The starting design was a 124-residue nanobody, modelled with its framework face and CDR loops pressed against an HPr domain-containing protein from Eubacteriales. All structures and outcomes described here are computational predictions, untested at the bench.

Target sequence: MQSFKFIVKDPVGFHARPVSKLVQEALAFQSNITLKFFDTSVNLKSIFSVLALAVPTNSQIEIIVDGIDEASAIDHLKKILESL

Starting nanobody, numbered sequentially rather than by an antibody scheme: QVQLQESGGGLEQAGDSLRLSCAASGLISSNALRGWFRQAPGKEREFVAYINLSDGSTYYTNSVKGRFTISRDNAKNTVYLQMNSLKPEDTAVYYCAREDLYRYGGRVTTYTYWGQGTQVTVSS

A model of the two together, with the target as the first chain:
Amino acid sequence: MQSFKFIVKDPVGFHARPVSKLVQEALAFQSNITLKFFDTSVNLKSIFSVLALAVPTNSQIEIIVDGIDEASAIDHLKKILESL
Amino acid sequence: QVQLQESGGGLEQAGDSLRLSCAASGLISSNALRGWFRQAPGKEREFVAYINLSDGSTYYTNSVKGRFTISRDNAKNTVYLQMNSLKPEDTAVYYCAREDLYRYGGRVTTYTYWGQGTQVTVSS
Repeated sequence: MQSFKFIVKDPVGFHARPVSKLVQEALAFQSNITLKFFDTSVNLKSIFSVLALAVPTNSQIEIIVDGIDEASAIDHLKKILESL
Repeated sequence: QVQLQESGGGLEQAGDSLRLSCAASGLISSNALRGWFRQAPGKEREFVAYINLSDGSTYYTNSVKGRFTISRDNAKNTVYLQMNSLKPEDTAVYYCAREDLYRYGGRVTTYTYWGQGTQVTVSS
């Protein structure tokens, strides 16, 4: 199990466009992937759950990855989040 | 294959109410999330509301809380969006959506299905 923290950079926050990209990329991995925002944890493979969090710009999130391909998933998701 | 069909859109005046319906056909899932998104001209598609079919819990975007209510009729495989106190800012194409979650061994995957959209126009 590996995790990393990230500050949301998009001026509008985690709206449908960046969330759709992030979720699509997460679906490529076998690992379980959790997005944590404050005390709330949701499945990063669920676009509905992620959008309902309404994460604002400049907010910290944590991505928690647990599975056989967790190392690859962590590296890829860091790059995706930085490129949003 | 899952198909979603919205109905109930139309032209309303500010302050009026409108009820949208979304009937689903194909594979039945009691663990699905069902919801509504909307897209105004020149804007990104935004989340409006969803309901978790497994426990009935509901979630709303802030701009519609207290005005919109999502509900379900499981026997008809249909979800509804009751839109009260309509505002011109609610003008958009409303899409219903369904998200199925599957577990295969330890892996979780999801599939998302979208309807074709129904136009809601609110004049001042």

The target's Phe48 projected from a helix into a cluster formed by the nanobody's Leu33, Phe37, Tyr50, Ala97 and Glu99. Framework Phe47 covered target Leu51 and Ala52, and Glu44 made a salt bridge with target Arg17. CDR3 ran along the target's Lys45 and Ser46 loop. Each variant was made from the best design so far, the template, and compared with it.

The first variant changed glycine 35 to histidine and alanine 97 to leucine. Gly35, in CDR1, grazed target Phe48, and Ala97, in CDR3, packed against it. Together they were predicted to reduce binding sharply, and no reliable pose emerged. Larger side chains may have filled the space the ring needed, though neither was tested alone.

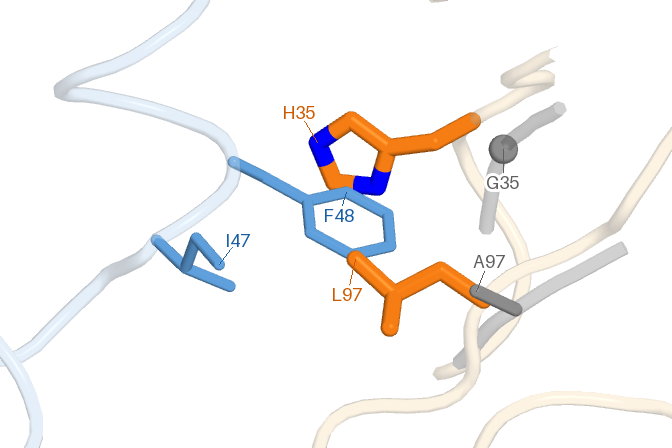
Glycine 35 to histidine and alanine 97 to leucine on the template's pose, near target Ile47 and Phe48, with old side chains gray, new ones orange and target residues blue. Throughout, dashed lines are the polar contacts of just the one model drawn; the discussion ignores those that don't recur across predictions.

Next came leucine 33 to glutamate and threonine 110 to serine. Leu33 lay against target Phe48 from CDR1, while Thr110 of CDR3 packed on target Lys45 and hydrogen-bonded to its backbone. The pair was a large setback for predicted binding, leaving the placement uncertain. A carboxylate beside an aromatic ring was a plausible cost, but the serine could have contributed.

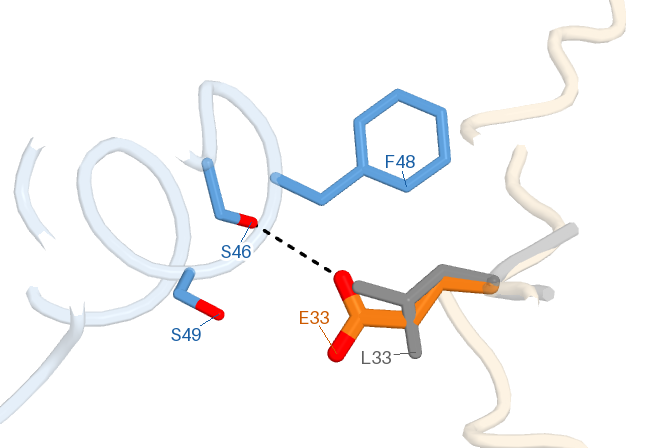
Leucine 33 to glutamate, with target Ser46, Phe48 and Ser49.

Leucine 33 to valine and glycine 35 to methionine, both beside target Phe48, were combined with arginine 107 to glutamine. Arg107, in CDR3, had rested on target Gln30 and hydrogen-bonded to the backbone of target Leu27. The computed effect was strongly unfavorable, with no dependable pose. Crowding at position 35 was again a suspect, as was the shorter reach of glutamine.

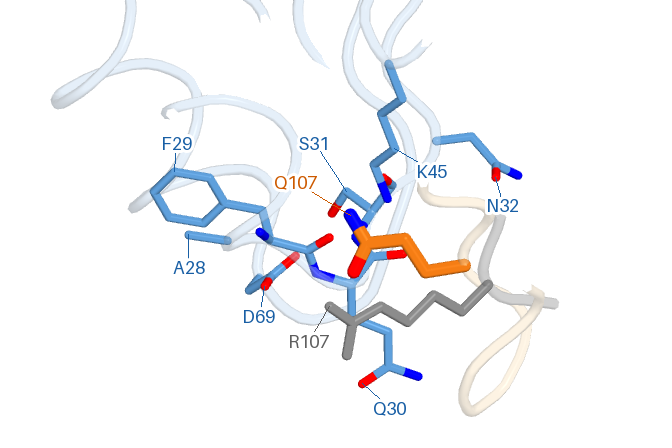
Arginine 107 to glutamine on the template's pose, near target Gln30, Asn32 and Lys45.

Another variant carried leucine 33 to isoleucine, glycine 106 to serine and threonine 110 to serine. Leu33 and Thr110 met target Phe48 and Lys45 respectively, and Gly106 of CDR3 brushed target Asn32. It was predicted to associate less readily than the template. Ile33 still met Phe48, Ser106 skimmed target Gln30 and Asn32, and Ser110 kept the hydrogen bond but stopped packing on Lys45. Threonine's methyl group may have been missed, even though the nanobody's Phe47 and Tyr59 gained contacts with target Phe48 and Ala52 respectively.

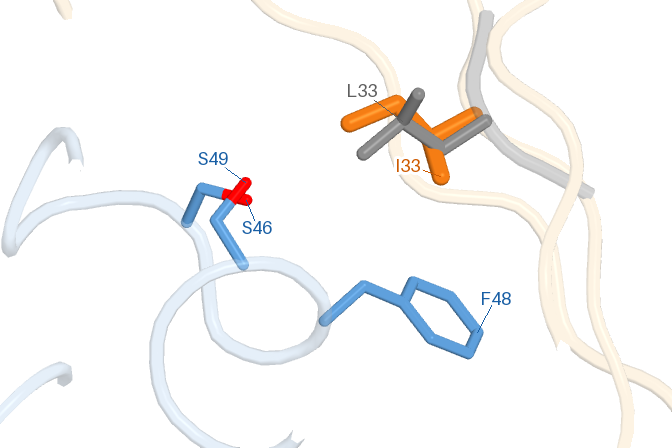
Leucine 33 to isoleucine, with target Ser46, Phe48 and Ser49.

Leucine 33 to aspartate came with glycine 106 to aspartate and arginine 107 to isoleucine, altering the contacts with target Phe48, Asn32, Leu27 and Gln30. Modelled affinity came out much lower, and the complex had no convincing arrangement. Added negative charge or the loss of arginine's hydrogen bond could have been responsible.

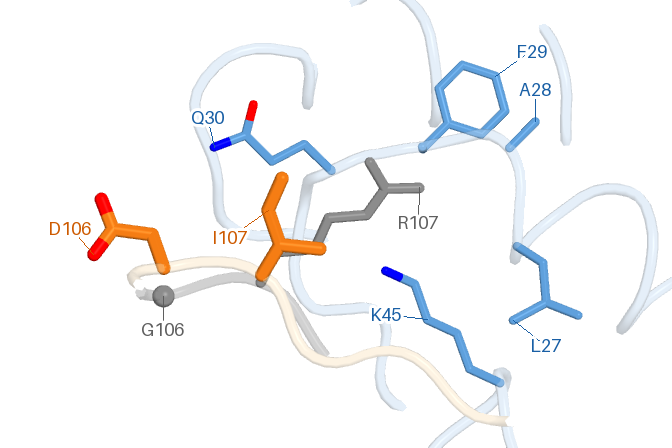
Arginine 107 to isoleucine and glycine 106 to aspartate on the template's pose, near target Leu27, Gln30 and Lys45.

Valine 108 to threonine was tried alone, at a CDR3 position that hydrogen-bonded to target Lys45 through its own backbone. It did essentially nothing to predicted binding, and the template stayed. The bond persisted, presumably because a side chain of the same shape left the main chain undisturbed.

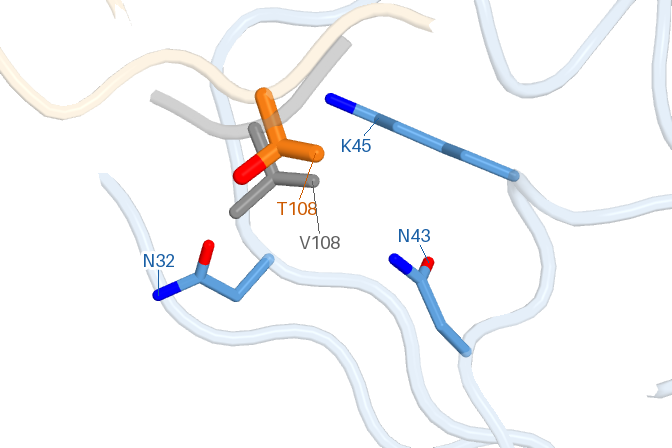
Valine 108 to threonine, with target Asn32, Asn43 and Lys45.

Threonine 110 to glutamate replaced the residue that packed on target Lys45 and bonded to its backbone. This was a setback for computed binding. Glu110 lay against target Leu27 instead, and both its own hydrogen bond to Lys45 and that of Val108 disappeared. An acid near a lysine can look attractive, but the short hydroxyl-bearing side chain apparently held this stretch of CDR3 in place better.

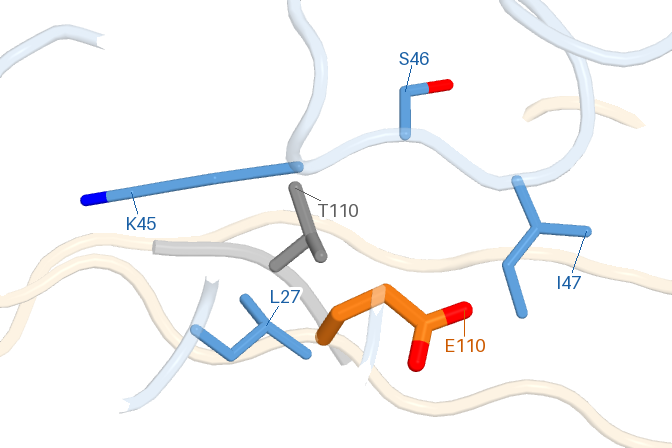
Threonine 110 to glutamate, with target Leu27, Lys45, Ser46 and Ile47.

Arginine 34 to methionine altered a CDR1 residue that only grazed target Phe48. The prediction was favorable, and this variant became the template. Met34 was just as peripheral, but the nanobody's Phe47 shifted from target Ala52 to Phe48, and Tyr59 picked up Ala52. Similar gains had appeared in the Ile33 variant, so contacts alone did not explain the result. Methionine may have suited the nanobody's own packing beneath CDR1.

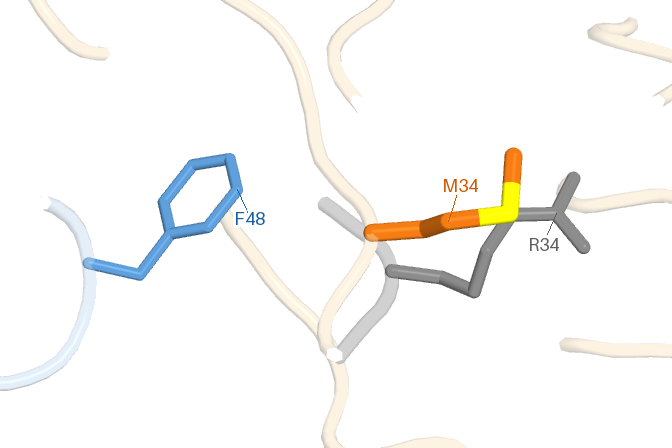
Arginine 34 to methionine, with target Phe48.

On this template, leucine 33 to threonine was joined by valine 108 to threonine and threonine 112 to leucine. Leu33 packed on target Phe48, Val108 bonded to Lys45, and Thr112 of CDR3 lightly touched target Ile47. The variant was predicted to associate far less readily. Thr33 still met Phe48, but Ala97 no longer did, Thr108 lost the backbone bond, and Leu112 only skimmed Ile47. The interface seemed to have loosened in several places.

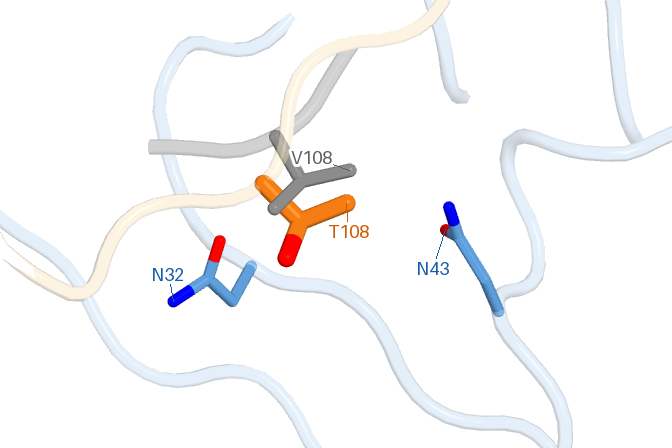
Valine 108 to threonine, with target Asn32 and Asn43.

Leucine 33 to aspartate was then made by itself, at the contact with target Phe48. It left predicted affinity much lower, with no trustworthy pose. Here the loss belonged to a single substitution, probably because a short, charged side chain is costly to bury against a phenyl ring.

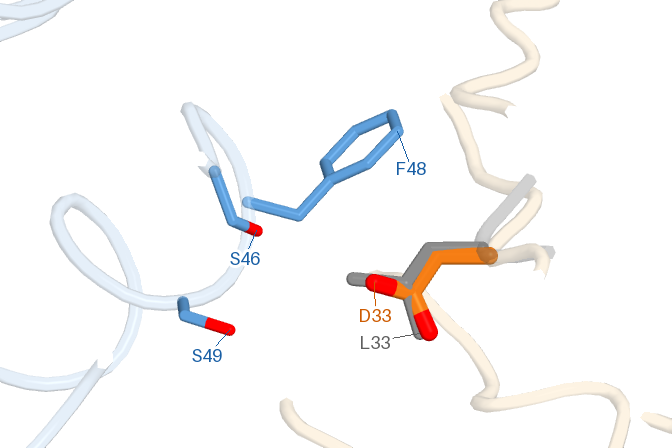
Leucine 33 to aspartate, with target Ser46, Phe48 and Ser49.

Valine 108 to threonine and threonine 112 to leucine returned as a pair, at the backbone bond to target Lys45 and the light contact with target Ile47. Modelled binding hardly changed, and neither was carried forward. Thr108 kept its bond and added hydrogen bonding to target Asn32, while Leu112 packed on Ile47, all without net benefit. The comparison did identify Thr33 as the damaging addition when these two had accompanied it.

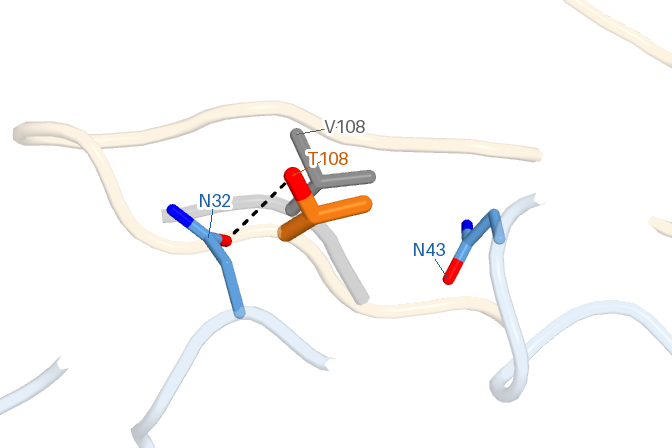
Valine 108 to threonine in the paired variant, with target Asn32 and Asn43.

The following variant combined leucine 33 to tyrosine, glutamate 99 to histidine and threonine 110 to methionine. Leu33 and Thr110 contacted target Phe48 and Lys45, while Glu99 of CDR3 packed on Ser46 and Phe48 and hydrogen-bonded to Ser46 and the Ile47 backbone. Predicted binding suffered a major setback, and no clear pose was found. Losing polar anchors while adding bulk was a likely cause, though the blame could not be divided.

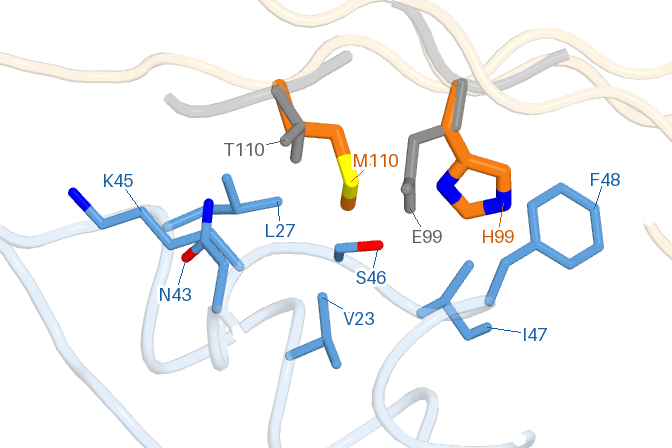
Threonine 110 to methionine and glutamate 99 to histidine on the template's pose, near target Lys45, Ser46, Ile47 and Phe48.

Leucine 33 to serine, beside target Phe48, was tried with valine 108 to arginine and threonine 110 to tyrosine, both hydrogen-bonded to target Lys45. The set was computed to be strongly unfavorable. Ser33 still touched Phe48, but the nanobody's Phe47 lost it. Arg108 made only glancing contacts, and Tyr110 spread over target Asn43, Lys45 and Ser46. Neither bonded to Lys45, suggesting that broader coverage was a poor exchange for those hydrogen bonds.

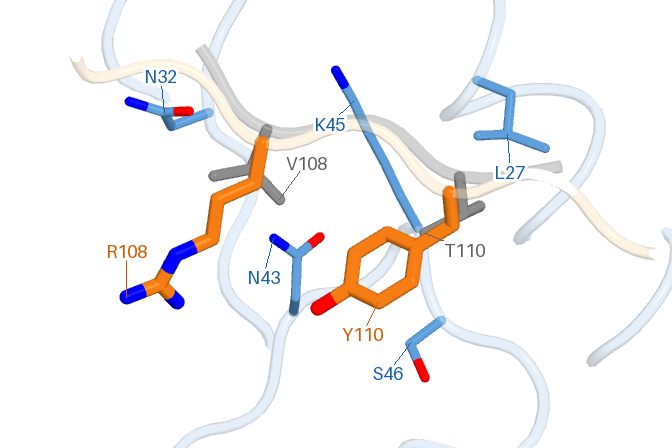
Threonine 110 to tyrosine and valine 108 to arginine, with target Asn32, Asn43, Lys45 and Ser46.

Leucine 33 to methionine was grouped with leucine 101 to methionine and glycine 106 to leucine. Leu33 met target Phe48, Leu101 of CDR3 had no persistent partner, and Gly106 in this template made a backbone hydrogen bond to target Asn32. The variant was expected to associate much less readily and could not be placed reliably. Leucine may have disfavored a loop shape available to glycine, but the methionines were not cleared.

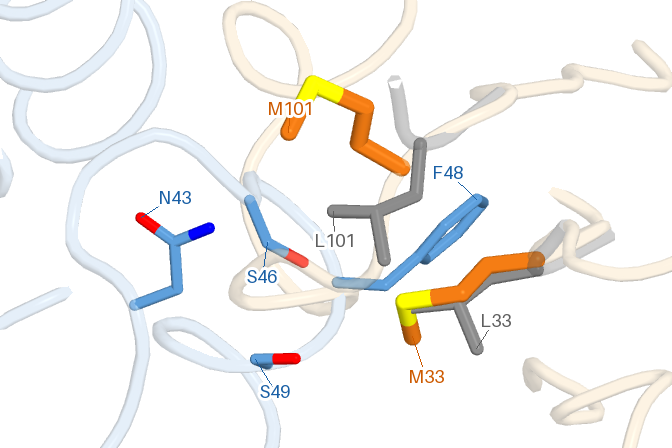
Leucine 33 to methionine and leucine 101 to methionine on the template's pose, near target Asn43, Ser46, Phe48 and Ser49.

Tyrosine 50 to valine, tyrosine 59 to tryptophan and arginine 107 to asparagine came next. Both CDR2 tyrosines packed on target Ala52, Tyr50 also on Phe48, and Arg107 lay against target Gln30. Predicted affinity fell steeply, with the binding mode left unresolved. Valine would remove an aromatic wall beside Phe48, which was one reasonable explanation among several.

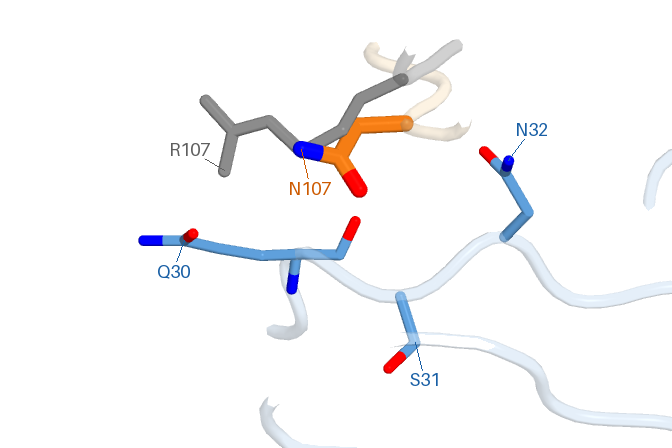
Arginine 107 to asparagine on the template's pose, near target Gln30, Ser31 and Asn32.

Tyrosine 50 to phenylalanine, against target Phe48 and Ala52, was combined with glycine 106 to alanine and valine 108 to alanine, whose backbones bonded to target Asn32 and Lys45. These greatly reduced modelled binding. Phe50 kept its partners and added target Ser49, and Glu99 gained packing on target Ile47. However, Ala106 now rested on target Gln30, and both backbone bonds were gone. A displaced CDR3 seemed the likelier cause, although the tyrosine hydroxyl might also have mattered.

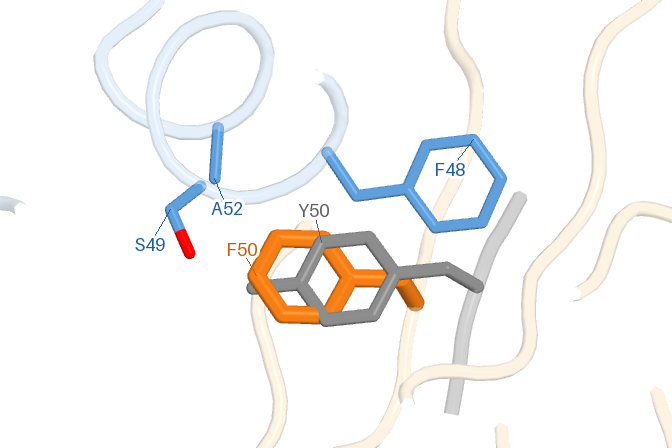
Tyrosine 50 to phenylalanine, with target Phe48, Ser49 and Ala52.

Tyrosine 111 to isoleucine was paired with threonine 112 to leucine in CDR3. Tyr111 had no lasting target contact, and Thr112 brushed target Ile47. The pair improved predicted binding and became the template. Ile111 stayed clear of the target, while Leu112 packed on Ile47, a natural hydrophobic match. Since Leu112 had brought no gain alongside Thr108, an indirect contribution from position 111 remained possible.

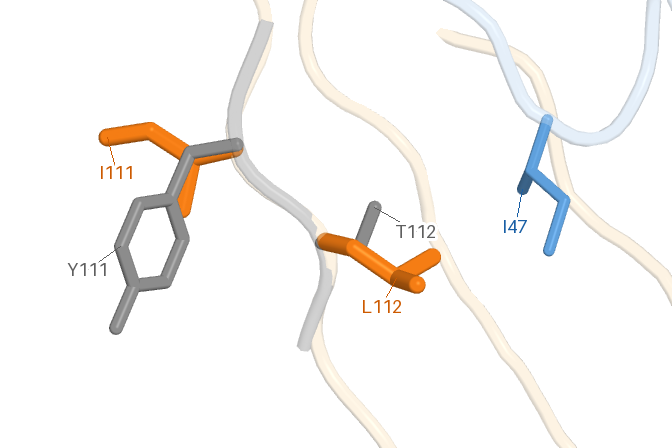
Threonine 112 to leucine and tyrosine 111 to isoleucine, with target Ile47.

Leucine 33 to threonine was then combined with asparagine 52 to arginine, in CDR2, and isoleucine 111 to lysine. Of the old residues, only Leu33 had a steady partner, target Phe48. The computed effect was favorable, and all three entered the template. Thr33 packed on Phe48, Arg52 grazed target Ser49, Lys111 made no steady contact, and Ala97 lost Phe48. These contacts did not account for the gain. Thr33 had been harmful earlier, so its effect apparently depended on the accompanying residues.

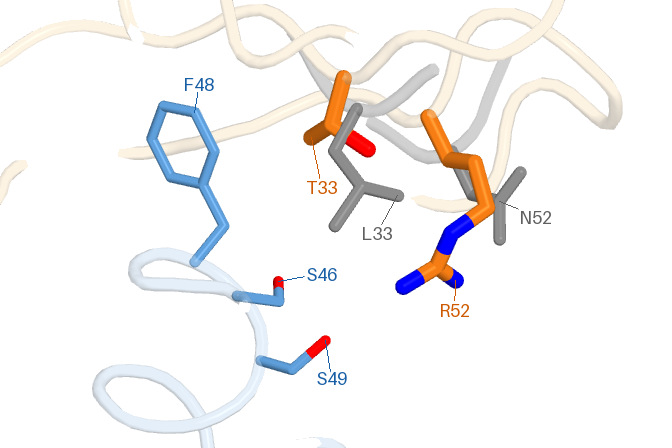
Leucine 33 to threonine and asparagine 52 to arginine, with target Ser46, Phe48 and Ser49.

Threonine 33 to isoleucine, tyrosine 50 to phenylalanine and glutamate 99 to aspartate all altered residues packed on target Phe48. Tyr50 also met Ala52, and Glu99 bonded to Ser46 and the Ile47 backbone. Despite their conservative chemistry, the variant was predicted to associate far less readily, with no credible pose. Aspartate may have been too short for those bonds, though it was not tested alone.

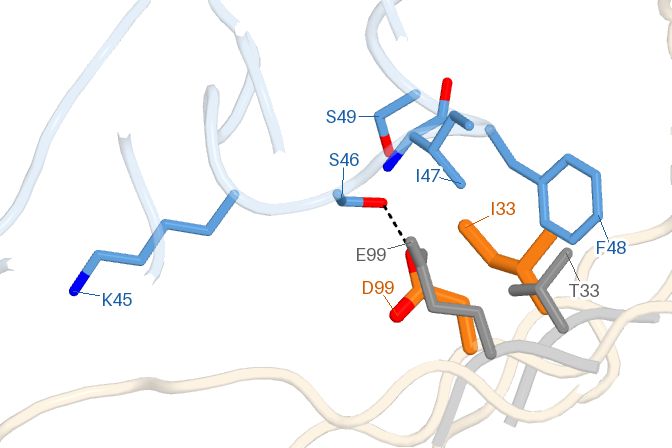
Glutamate 99 to aspartate and threonine 33 to isoleucine on the template's pose, near target Ser46, Ile47, Phe48 and Ser49.

The best design therefore carried Thr33, Met34, Arg52, Lys111 and Leu112. It had a confidently modelled interface and was predicted to bind far better than the starting nanobody.

Its sequence: QVQLQESGGGLEQAGDSLRLSCAASGLISSNATMGWFRQAPGKEREFVAYIRLSDGSTYYTNSVKGRFTISRDNAKNTVYLQMNSLKPEDTAVYYCAREDLYRYGGRVTTKLYWGQGTQVTVSS

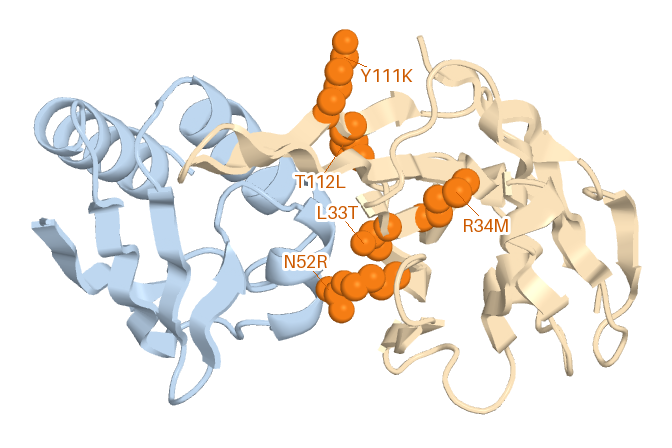
The final complex, with the target pale blue, the nanobody pale orange and the side chains that differ from the start as orange spheres.

The predictions favored a binder that enclosed target Phe48 and its helix with aromatic residues: Phe37, Phe47 and Tyr50, with Tyr59 over target Ala52. Gly35 and Ala97 stayed small, and every variant that enlarged them fared badly, although always with other substitutions present. Position 33 took leucine or, in a suitable background, threonine, and acids there are best avoided. Glu44 kept its salt bridge with target Arg17 but was never varied.

Along the target's Lys45 to Ile47 stretch, the predictions favored short, well-placed polar anchors: Thr110 on the Lys45 backbone, and Glu99 at its full length reaching Ser46 and the Ile47 backbone. Gly106 bonded to target Asn32, Arg107 engaged Gln30, and hydrophobic Leu112 covered Ile47. Variants with larger residues at position 110 or any side chain at 106 did worse, and added contacts did not reliably compensate for lost hydrogen bonds. The predicted gains came from variants that preserved these anchors and included changes at the margins, with methionine at position 34 the only substitution shown to help by itself.